# Notes on a Helical Minibinder for a RusA Family Crossover Junction Endodeoxyribonuclease from Mesotoga

Target sequence: MRLILPVPPSVNHMYVGPKRVMDKVAREWYSNAGWRTKMWTRQAEWEKTTDTWLYADMWFFMPDKRKRDSHNTLKILLDVMEGFVYENDFYVMPRIQEVAYDKENPRVEIEFSEA

Starting binder sequence: QSLSELRKEYIRYVEQFYREFLRKLWKENKELAKEMIKKLPADSELIRKYSAKFFEELEKELEEESQ

The structures here are computer models, and every effect on binding is a calculated estimate that no experiment has tested.

## L to F at position 3

The first mutant replaces L with F at binder position 3, near the start of helix 1. It ranks worse than the parent, which is the starting design, so L3 stays. In the parent, L3 packs against the target's A100. The larger F3 spreads over M62, K65, V99, A100 and Y101, all on the target. More contact does not bring a better rank here. Perhaps the bulky ring fits less comfortably than the leucine, but the contacts alone do not settle it.

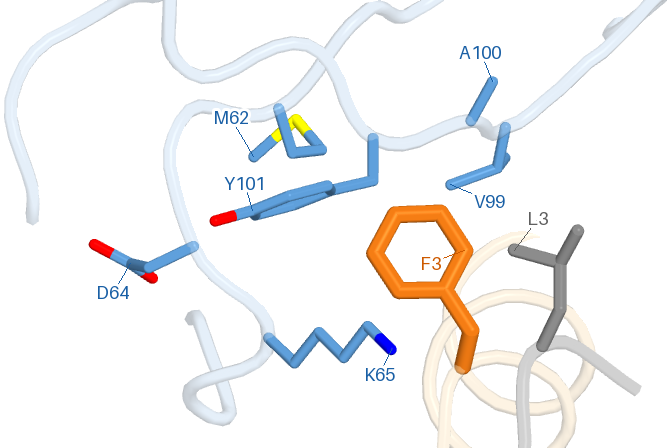
Close-up of L to F at position 3, with the old side chain in gray, the new one in orange and the target's M62, K65, V99, A100 and Y101 among the residues in blue. Only one of the repeated predictions is pictured each time, with dashes for its possible hydrogen bonds; the text goes by what most predictions agree on, which may be fewer bonds.

## R to Y at position 7, L to A at position 46, I to V at position 47

This mutant carries three mutations: R to Y at position 7 in helix 1, and L to A at 46 with I to V at 47, both in helix 3. Together they make a poorer predicted binder, and the parent is unchanged. R7 forms a salt bridge with the target's E98, and its side chain also hydrogen-bonds to the backbone of V99. Y7 still packs on both residues but has no positive charge to offer E98, a likely part of the loss. A46 keeps only a sliver of the contact L46 makes with Q97 and E98, while position 47 hardly touches the target either way. The three effects cannot be separated.

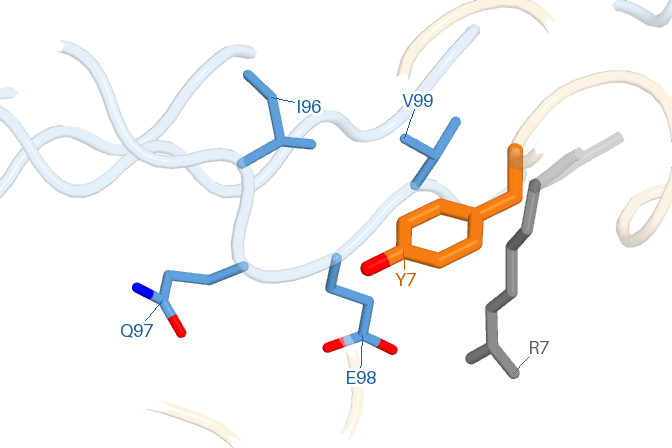
Close-up of R to Y at position 7, with the target's I96, Q97, E98 and V99.

## L to G at position 3, R to H at position 7, Y to K at position 18

All three mutations fall in helix 1: L to G at position 3, R to H at 7 and Y to K at 18. The mutant ranks far worse, and the parent stands. In the parent, L3 covers A100, R7 pairs with E98, and Y18 lies against M93 and P94 of the target. The model of the mutant does not settle on a reliable placement, so there are no new contacts to compare. Losing two nonpolar surfaces and a dependable positive charge at once plausibly weakens the helix's hold, though no single mutation can be blamed.

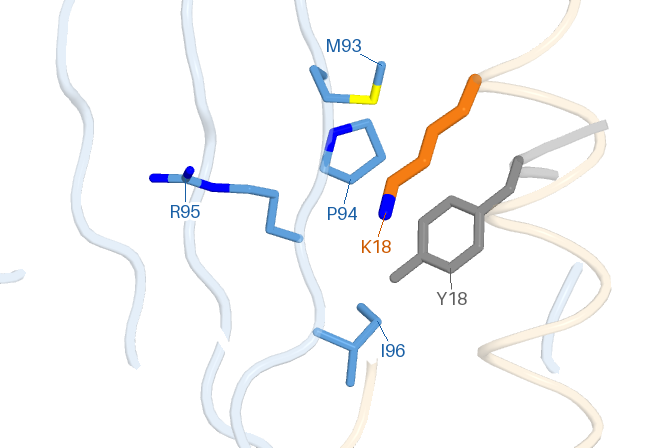
Close-up of Y to K at position 18, with the target's M93, P94, R95 and I96.

## Y to I at position 18, L to M at position 25, I to S at position 47

Here Y becomes I at position 18 and L becomes M at 25, both in helix 1, while I becomes S at 47 in helix 3. The combination is predicted to destabilize the complex, and the parent is kept. Y18 packs on the target's M93 and P94; I18 reaches only M93, perhaps because it is smaller and lacks the flat ring. M25 holds the same W53 contact as L25, and S47 loses the slight touch I47 has on I96. Contacts from L6, L22 and K39 also thin out, so the cause remains shared.

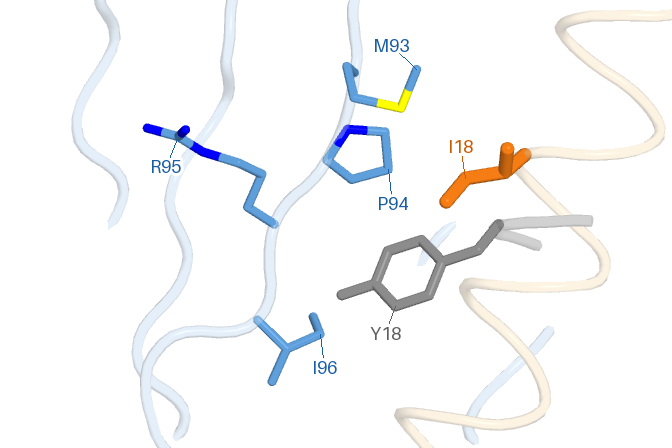
Close-up of Y to I at position 18, with the target's M93, P94, R95 and I96.

## L to F at position 6, V to Y at position 14, Q to N at position 16

Three helix 1 mutations come together: L to F at position 6, V to Y at 14 and Q to N at 16. This mutant ranks level with the parent, which is retained. L6 sits on the target's V99 and Y101, and F6 covers these plus M62 and K65. Y14 keeps V14's contacts with L74 and I96. Q16 only grazes H71, and N16 loses even that. The nonpolar contacts survive the swaps, which may be why the rank holds, although opposing effects could also cancel.

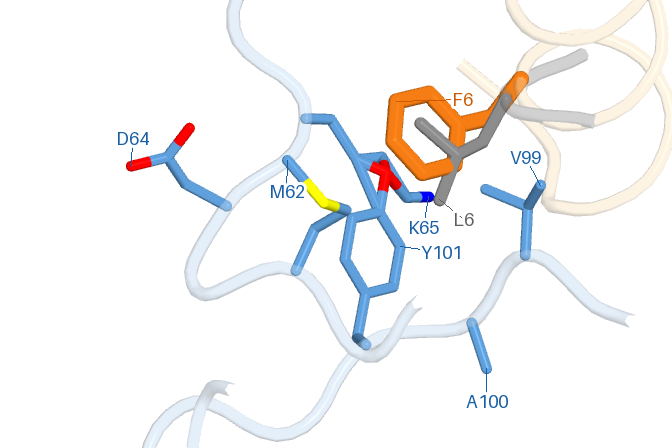
Close-up of L to F at position 6, with the target's M62, K65, V99, A100 and Y101 among the residues drawn.

## L to T at position 6, S to R at position 44, I to L at position 47

This mutant changes L to T at position 6 in helix 1, S to R at 44 in the loop before helix 3, and I to L at 47 in helix 3. It is a poorer predicted binder, so the parent carries on. T6 keeps V99 but gives up Y101. S44's side chain hydrogen-bonds to the backbone of the target's I96; R44 trades that for a salt bridge with D57 and a hydrogen bond to Q97, but it also sits close to R95, which has the same charge. Meanwhile D43 loses its salt bridge with R95. Crowding positive charge near R95 is a likely cost, but the other two mutations may contribute.

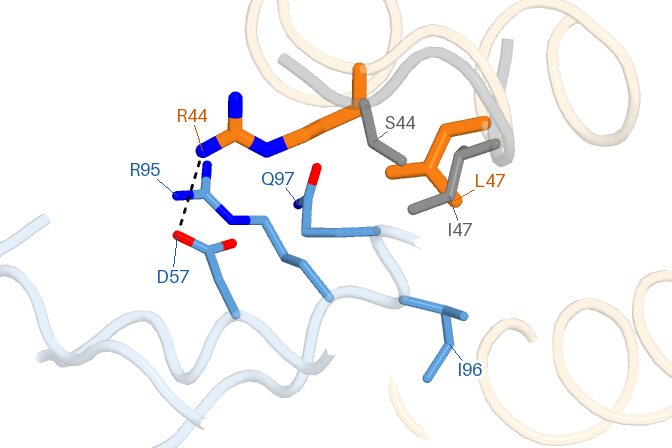
Close-up of S to R at position 44 and I to L at position 47, with the target's D57, R95, I96 and Q97.

## L to H at position 6, Y to W at position 18, L to Q at position 25

Helix 1 takes all three mutations: L to H at position 6, Y to W at 18 and L to Q at 25. The mutant ranks far below the parent, which remains in place. The parent's side chains here contact V99 and Y101 (from L6), M93 and P94 (from Y18) and W53 (from L25). The mutant has no trustworthy modelled placement, so its own contacts cannot be read. Polar H and Q probably suit these nonpolar surfaces poorly, but the share belonging to W18 is unknown.

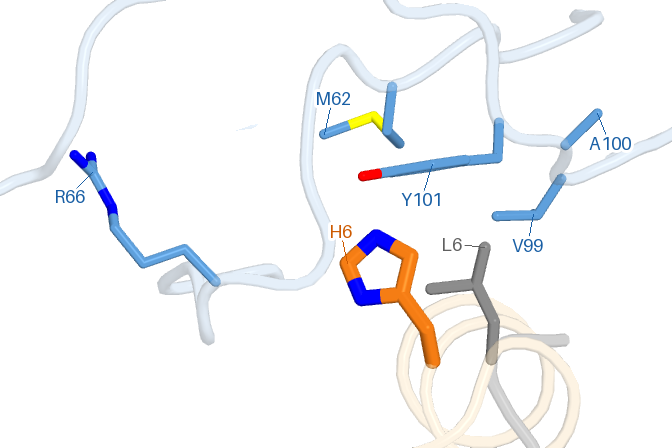
Close-up of L to H at position 6, with the target's M62, R66, V99, A100 and Y101.

## K to Y at position 39

A single mutation turns K into Y at position 39 in helix 2. The mutant ranks worse, and the parent holds its place. K39 lies along the target's Y55, whereas Y39 makes no lasting contact with the target. An aromatic residue might look like a natural partner for Y55, but in this model the two do not meet. The lost contact is the simplest available explanation, and only a tentative one.

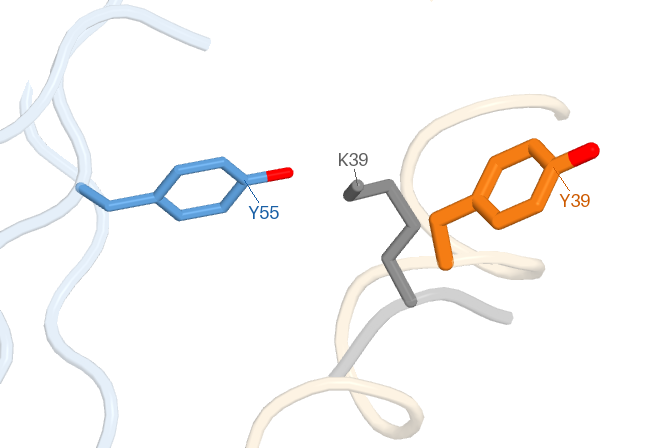
Close-up of K to Y at position 39, with the target's Y55.

## S to N at position 44

In the loop before helix 3, S becomes N at position 44. This mutant is predicted to destabilize the complex, so S44 remains. N44 keeps the side-chain hydrogen bond to the backbone of the target's I96 and adds one to Q97. At the same time, the backbone of neighboring D43 loses its own hydrogen bond to Q97, and L22 loses M93. Possibly the larger side chain disturbs the loop, so that the gain at Q97 is paid for next door.

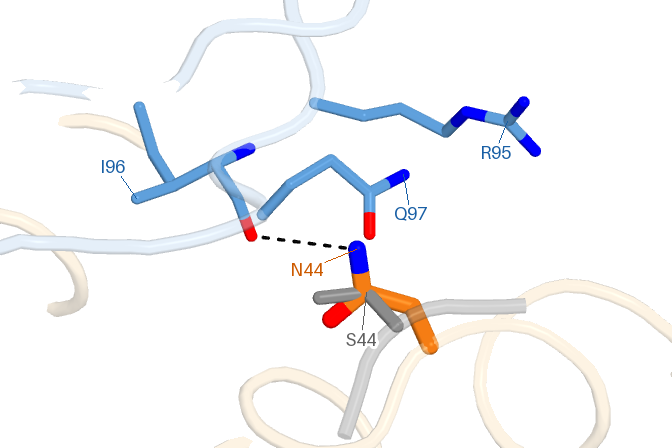
Close-up of S to N at position 44, with the target's R95, I96 and Q97.

## L to M at position 6

Position 6 in helix 1 now changes on its own, from L to M. The mutant and the parent rank about the same, and the parent keeps L6. M6 retains the contacts with the target's V99 and Y101 and adds M62. Both side chains are nonpolar and of similar size, which probably explains why the exchange costs nothing and gains nothing.

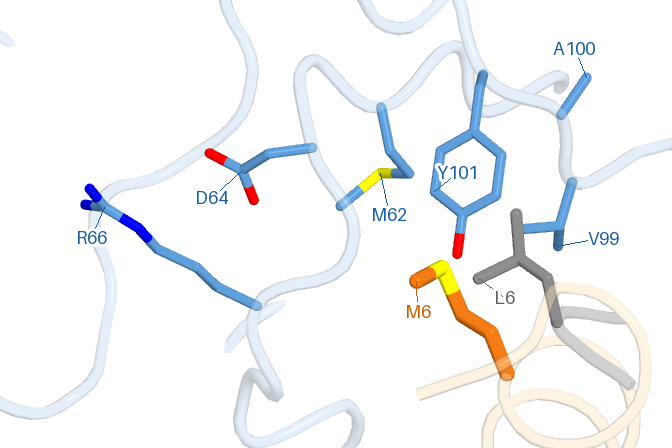
Close-up of L to M at position 6, with the target's M62, V99, A100 and Y101 among the residues drawn.

## E to K at position 20

The mutation is E to K at position 20 in helix 1, which reverses the side chain's charge. This mutant ranks better and becomes the new parent. Neither E20 nor K20 makes a steady contact with the target. Elsewhere, F21 gains packing on Y91 and K39 loses Y55, which are small shifts in opposite directions. The contacts do not explain the improvement.

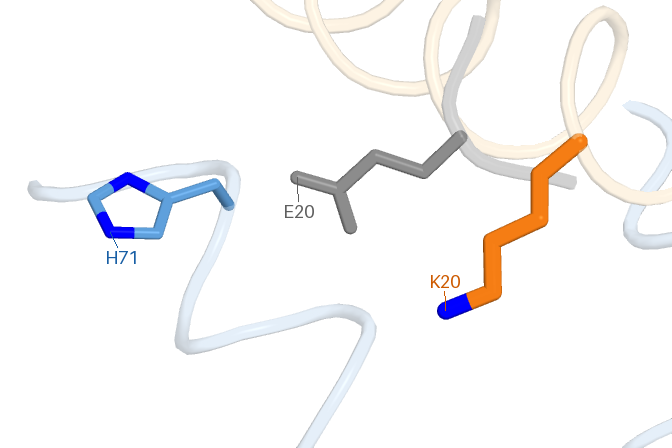
Close-up of E to K at position 20, with the target's H71.

## V to L at position 14, F to K at position 21, L to F at position 32

On the parent carrying K20, three mutations arrive together: V to L at 14 and F to K at 21 in helix 1, and L to F at 32 in helix 2. The mutant is a better predicted binder, and all three are carried forward. L14 holds the same contacts with P94 and I96 as V14. F21 packs on W53, Y91, V92 and M93; K21 keeps W53 and M93, adds F90, and its side chain hydrogen-bonds to the backbone of D89, F90 and V92. F32 adds A115 to the W53 contact. The new polar contacts from K21 may well help, but this mutant cannot assign the credit.

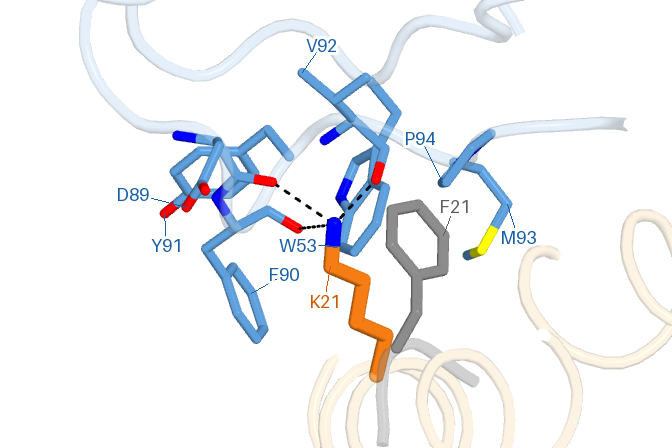
Close-up of F to K at position 21, with the target's W53, D89, F90, Y91, V92, M93 and P94.

## Y to W at position 10

Y becomes W at position 10, in the middle of the helix 1 contact surface. The mutant ranks about the same as the parent, so Y10 stays. Y10 touches the target's F60, S70, T73, I96 and V99. W10 keeps the first four and exchanges V99 for M62. One large aromatic side chain replaces another over much the same surface, a reasonable explanation for the even result.

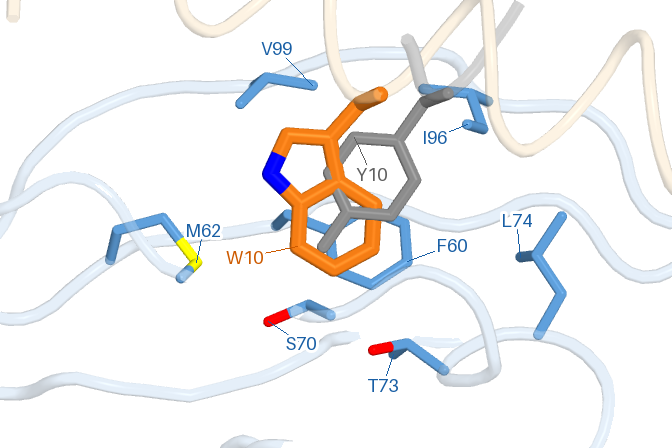
Close-up of Y to W at position 10, with the target's F60, M62, S70, T73, L74, I96 and V99.

## I to D at position 47

In helix 3, I becomes D at position 47. This single mutation makes a far poorer predicted binder, and the parent is kept. I47 packs on the target's R95 in this parent, while D47 has no steady contact. Nearby, L46 moves off Q97 and E98 and onto I96. An acid near R95 might sound helpful, yet no salt bridge forms. Swapping a nonpolar side chain for a charged one probably costs something here, but the visible losses look small beside so large a drop.

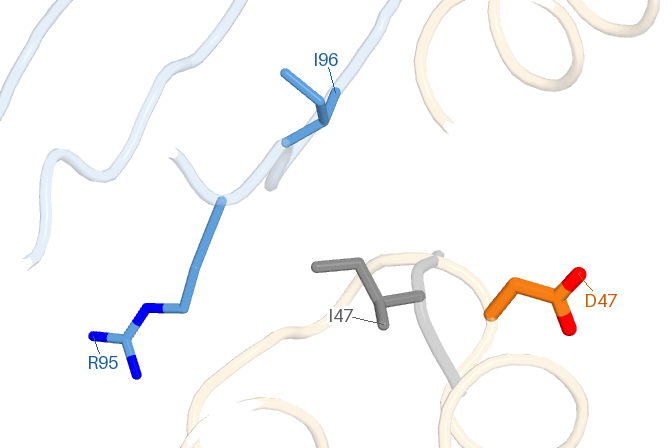
Close-up of I to D at position 47, with the target's R95 and I96.

## F to L at position 32

Position 32 in helix 2 goes from F back to L, with the parent's other mutations left in place. The rank is essentially unchanged, and the parent keeps F32. L32 still packs on the target's W53 but gives up A115. This is a useful test of the earlier triple mutant: F32 seems to add little by itself, so more of that gain probably comes from L14, K21 or the two together.

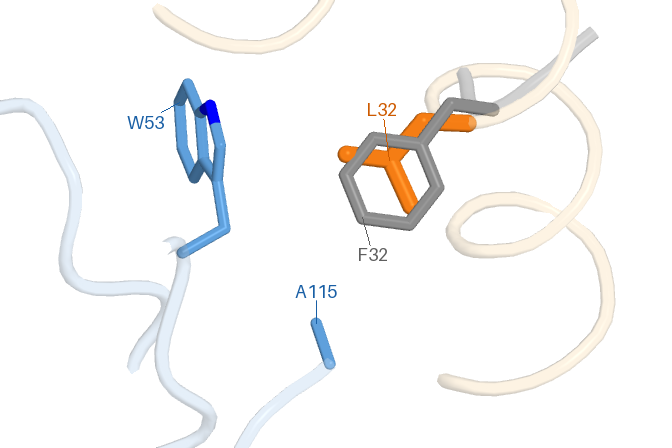
Close-up of F to L at position 32, with the target's W53 and A115.

## F to L at position 17

F becomes L at position 17 in helix 1. The mutant ranks better and becomes the new parent. F17 packs on the target's L78 and P94, and the smaller L17 keeps only P94. Other contacts shift too: the side chain of Q1 gains a hydrogen bond to the backbone of R68, the backbone of K39 gains one to R95, and L40 loses M93 and R95. The new hydrogen bonds may outweigh the lost packing, though how position 17 brings them about is not clear.

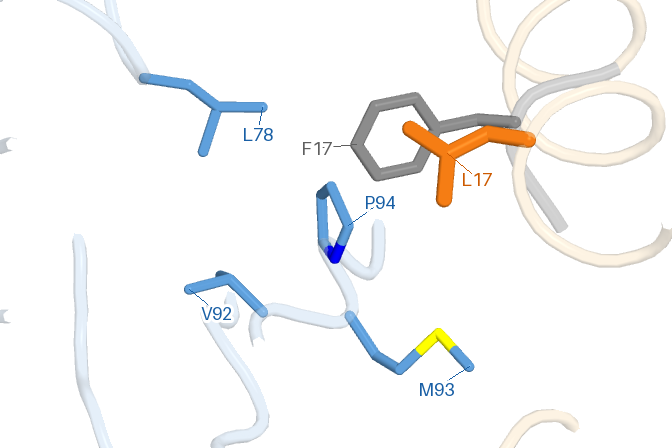
Close-up of F to L at position 17, with the target's L78, V92, M93 and P94.

## F to Y at position 32

Position 32 changes once more, this time from F to Y. The mutant ranks level with the parent, and F32 stays. Y32 keeps the packing on the target's W53 and A115, and its side chain adds a hydrogen bond to the backbone of A115. That extra bond brings no visible benefit, perhaps because it sits at the edge of the target's chain, where A115 is the last residue.

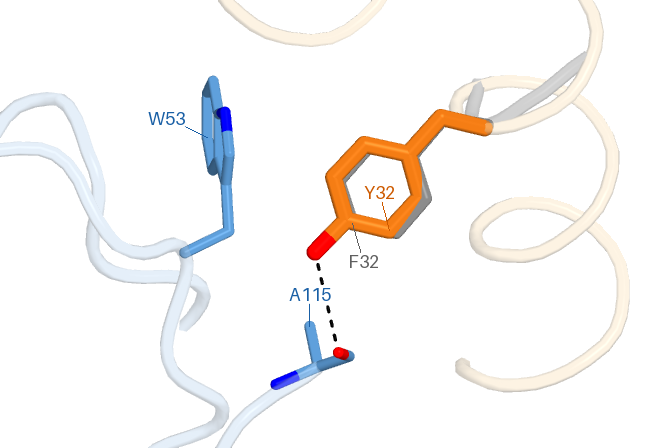
Close-up of F to Y at position 32, with the target's W53 and A115.

## The final design

The best design overall is the mutant with L17. It differs from the starting design by L14, L17, K20, K21 and F32, and it ranks far better than that design.

Final binder sequence: QSLSELRKEYIRYLEQLYRKKLRKLWKENKEFAKEMIKKLPADSELIRKYSAKFFEELEKELEEESQ

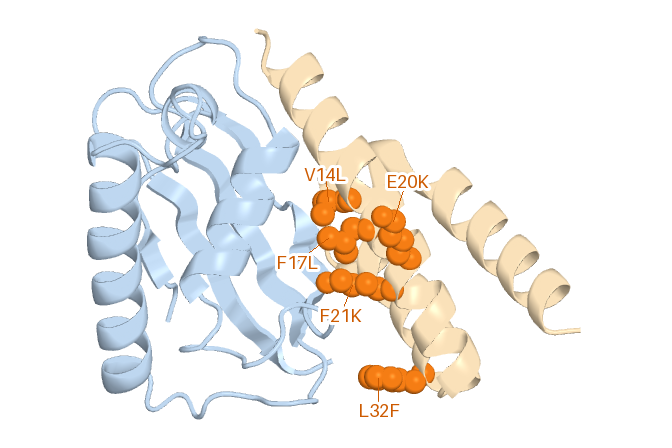
The whole final complex, with the target in pale blue, the binder in pale orange and the side chains that differ from the start as orange spheres.

## What this target wants from a binder

The predictions favor a binder whose first helix carries most of the interface, with nonpolar side chains along much of its length. At position 3, L ranks better than F, even though F touches more of the target. Position 6, over V99, accepts L or M equally, and F is tolerated alongside other mutations. The mutants with T or H there rank worse, but never with that mutation alone. Position 10 takes a large aromatic, Y or W, against F60, S70, T73 and I96.

Further along the helix, the final design has L at 14 and 17, facing P94 and its neighbors. At 17, the smaller L outranks F. Y18 lies on M93 and P94; every mutant that replaces it ranks worse, always with other mutations present. L25, against W53, comes with the same caution. In helix 2, position 32 also meets W53, and L, F and Y serve about equally well.

Charge matters at particular places. R7 suits E98, and D43 suits R95. Mutants that lose either pairing tend to rank worse, though none isolates the effect. K21 offers hydrogen bonds to the backbone around F90 and belongs to an improved combination. K20 helps without touching the target, a reminder that contacts do not tell the whole story.

The loop and helix 3 look less forgiving. At 44, small S is favored over N, and R also fares worse in company. At 47, I is strongly favored over D. K39 is favored over Y near Y55.

The things to avoid, then, are an acid at 47, extra bulk at 3 or 44, and, more tentatively, polar side chains at 6 and a second positive charge crowding R95. The broader lesson is that counting new contacts is a poor guide by itself: a mutation can gain some and still rank worse, or lose some and rank better.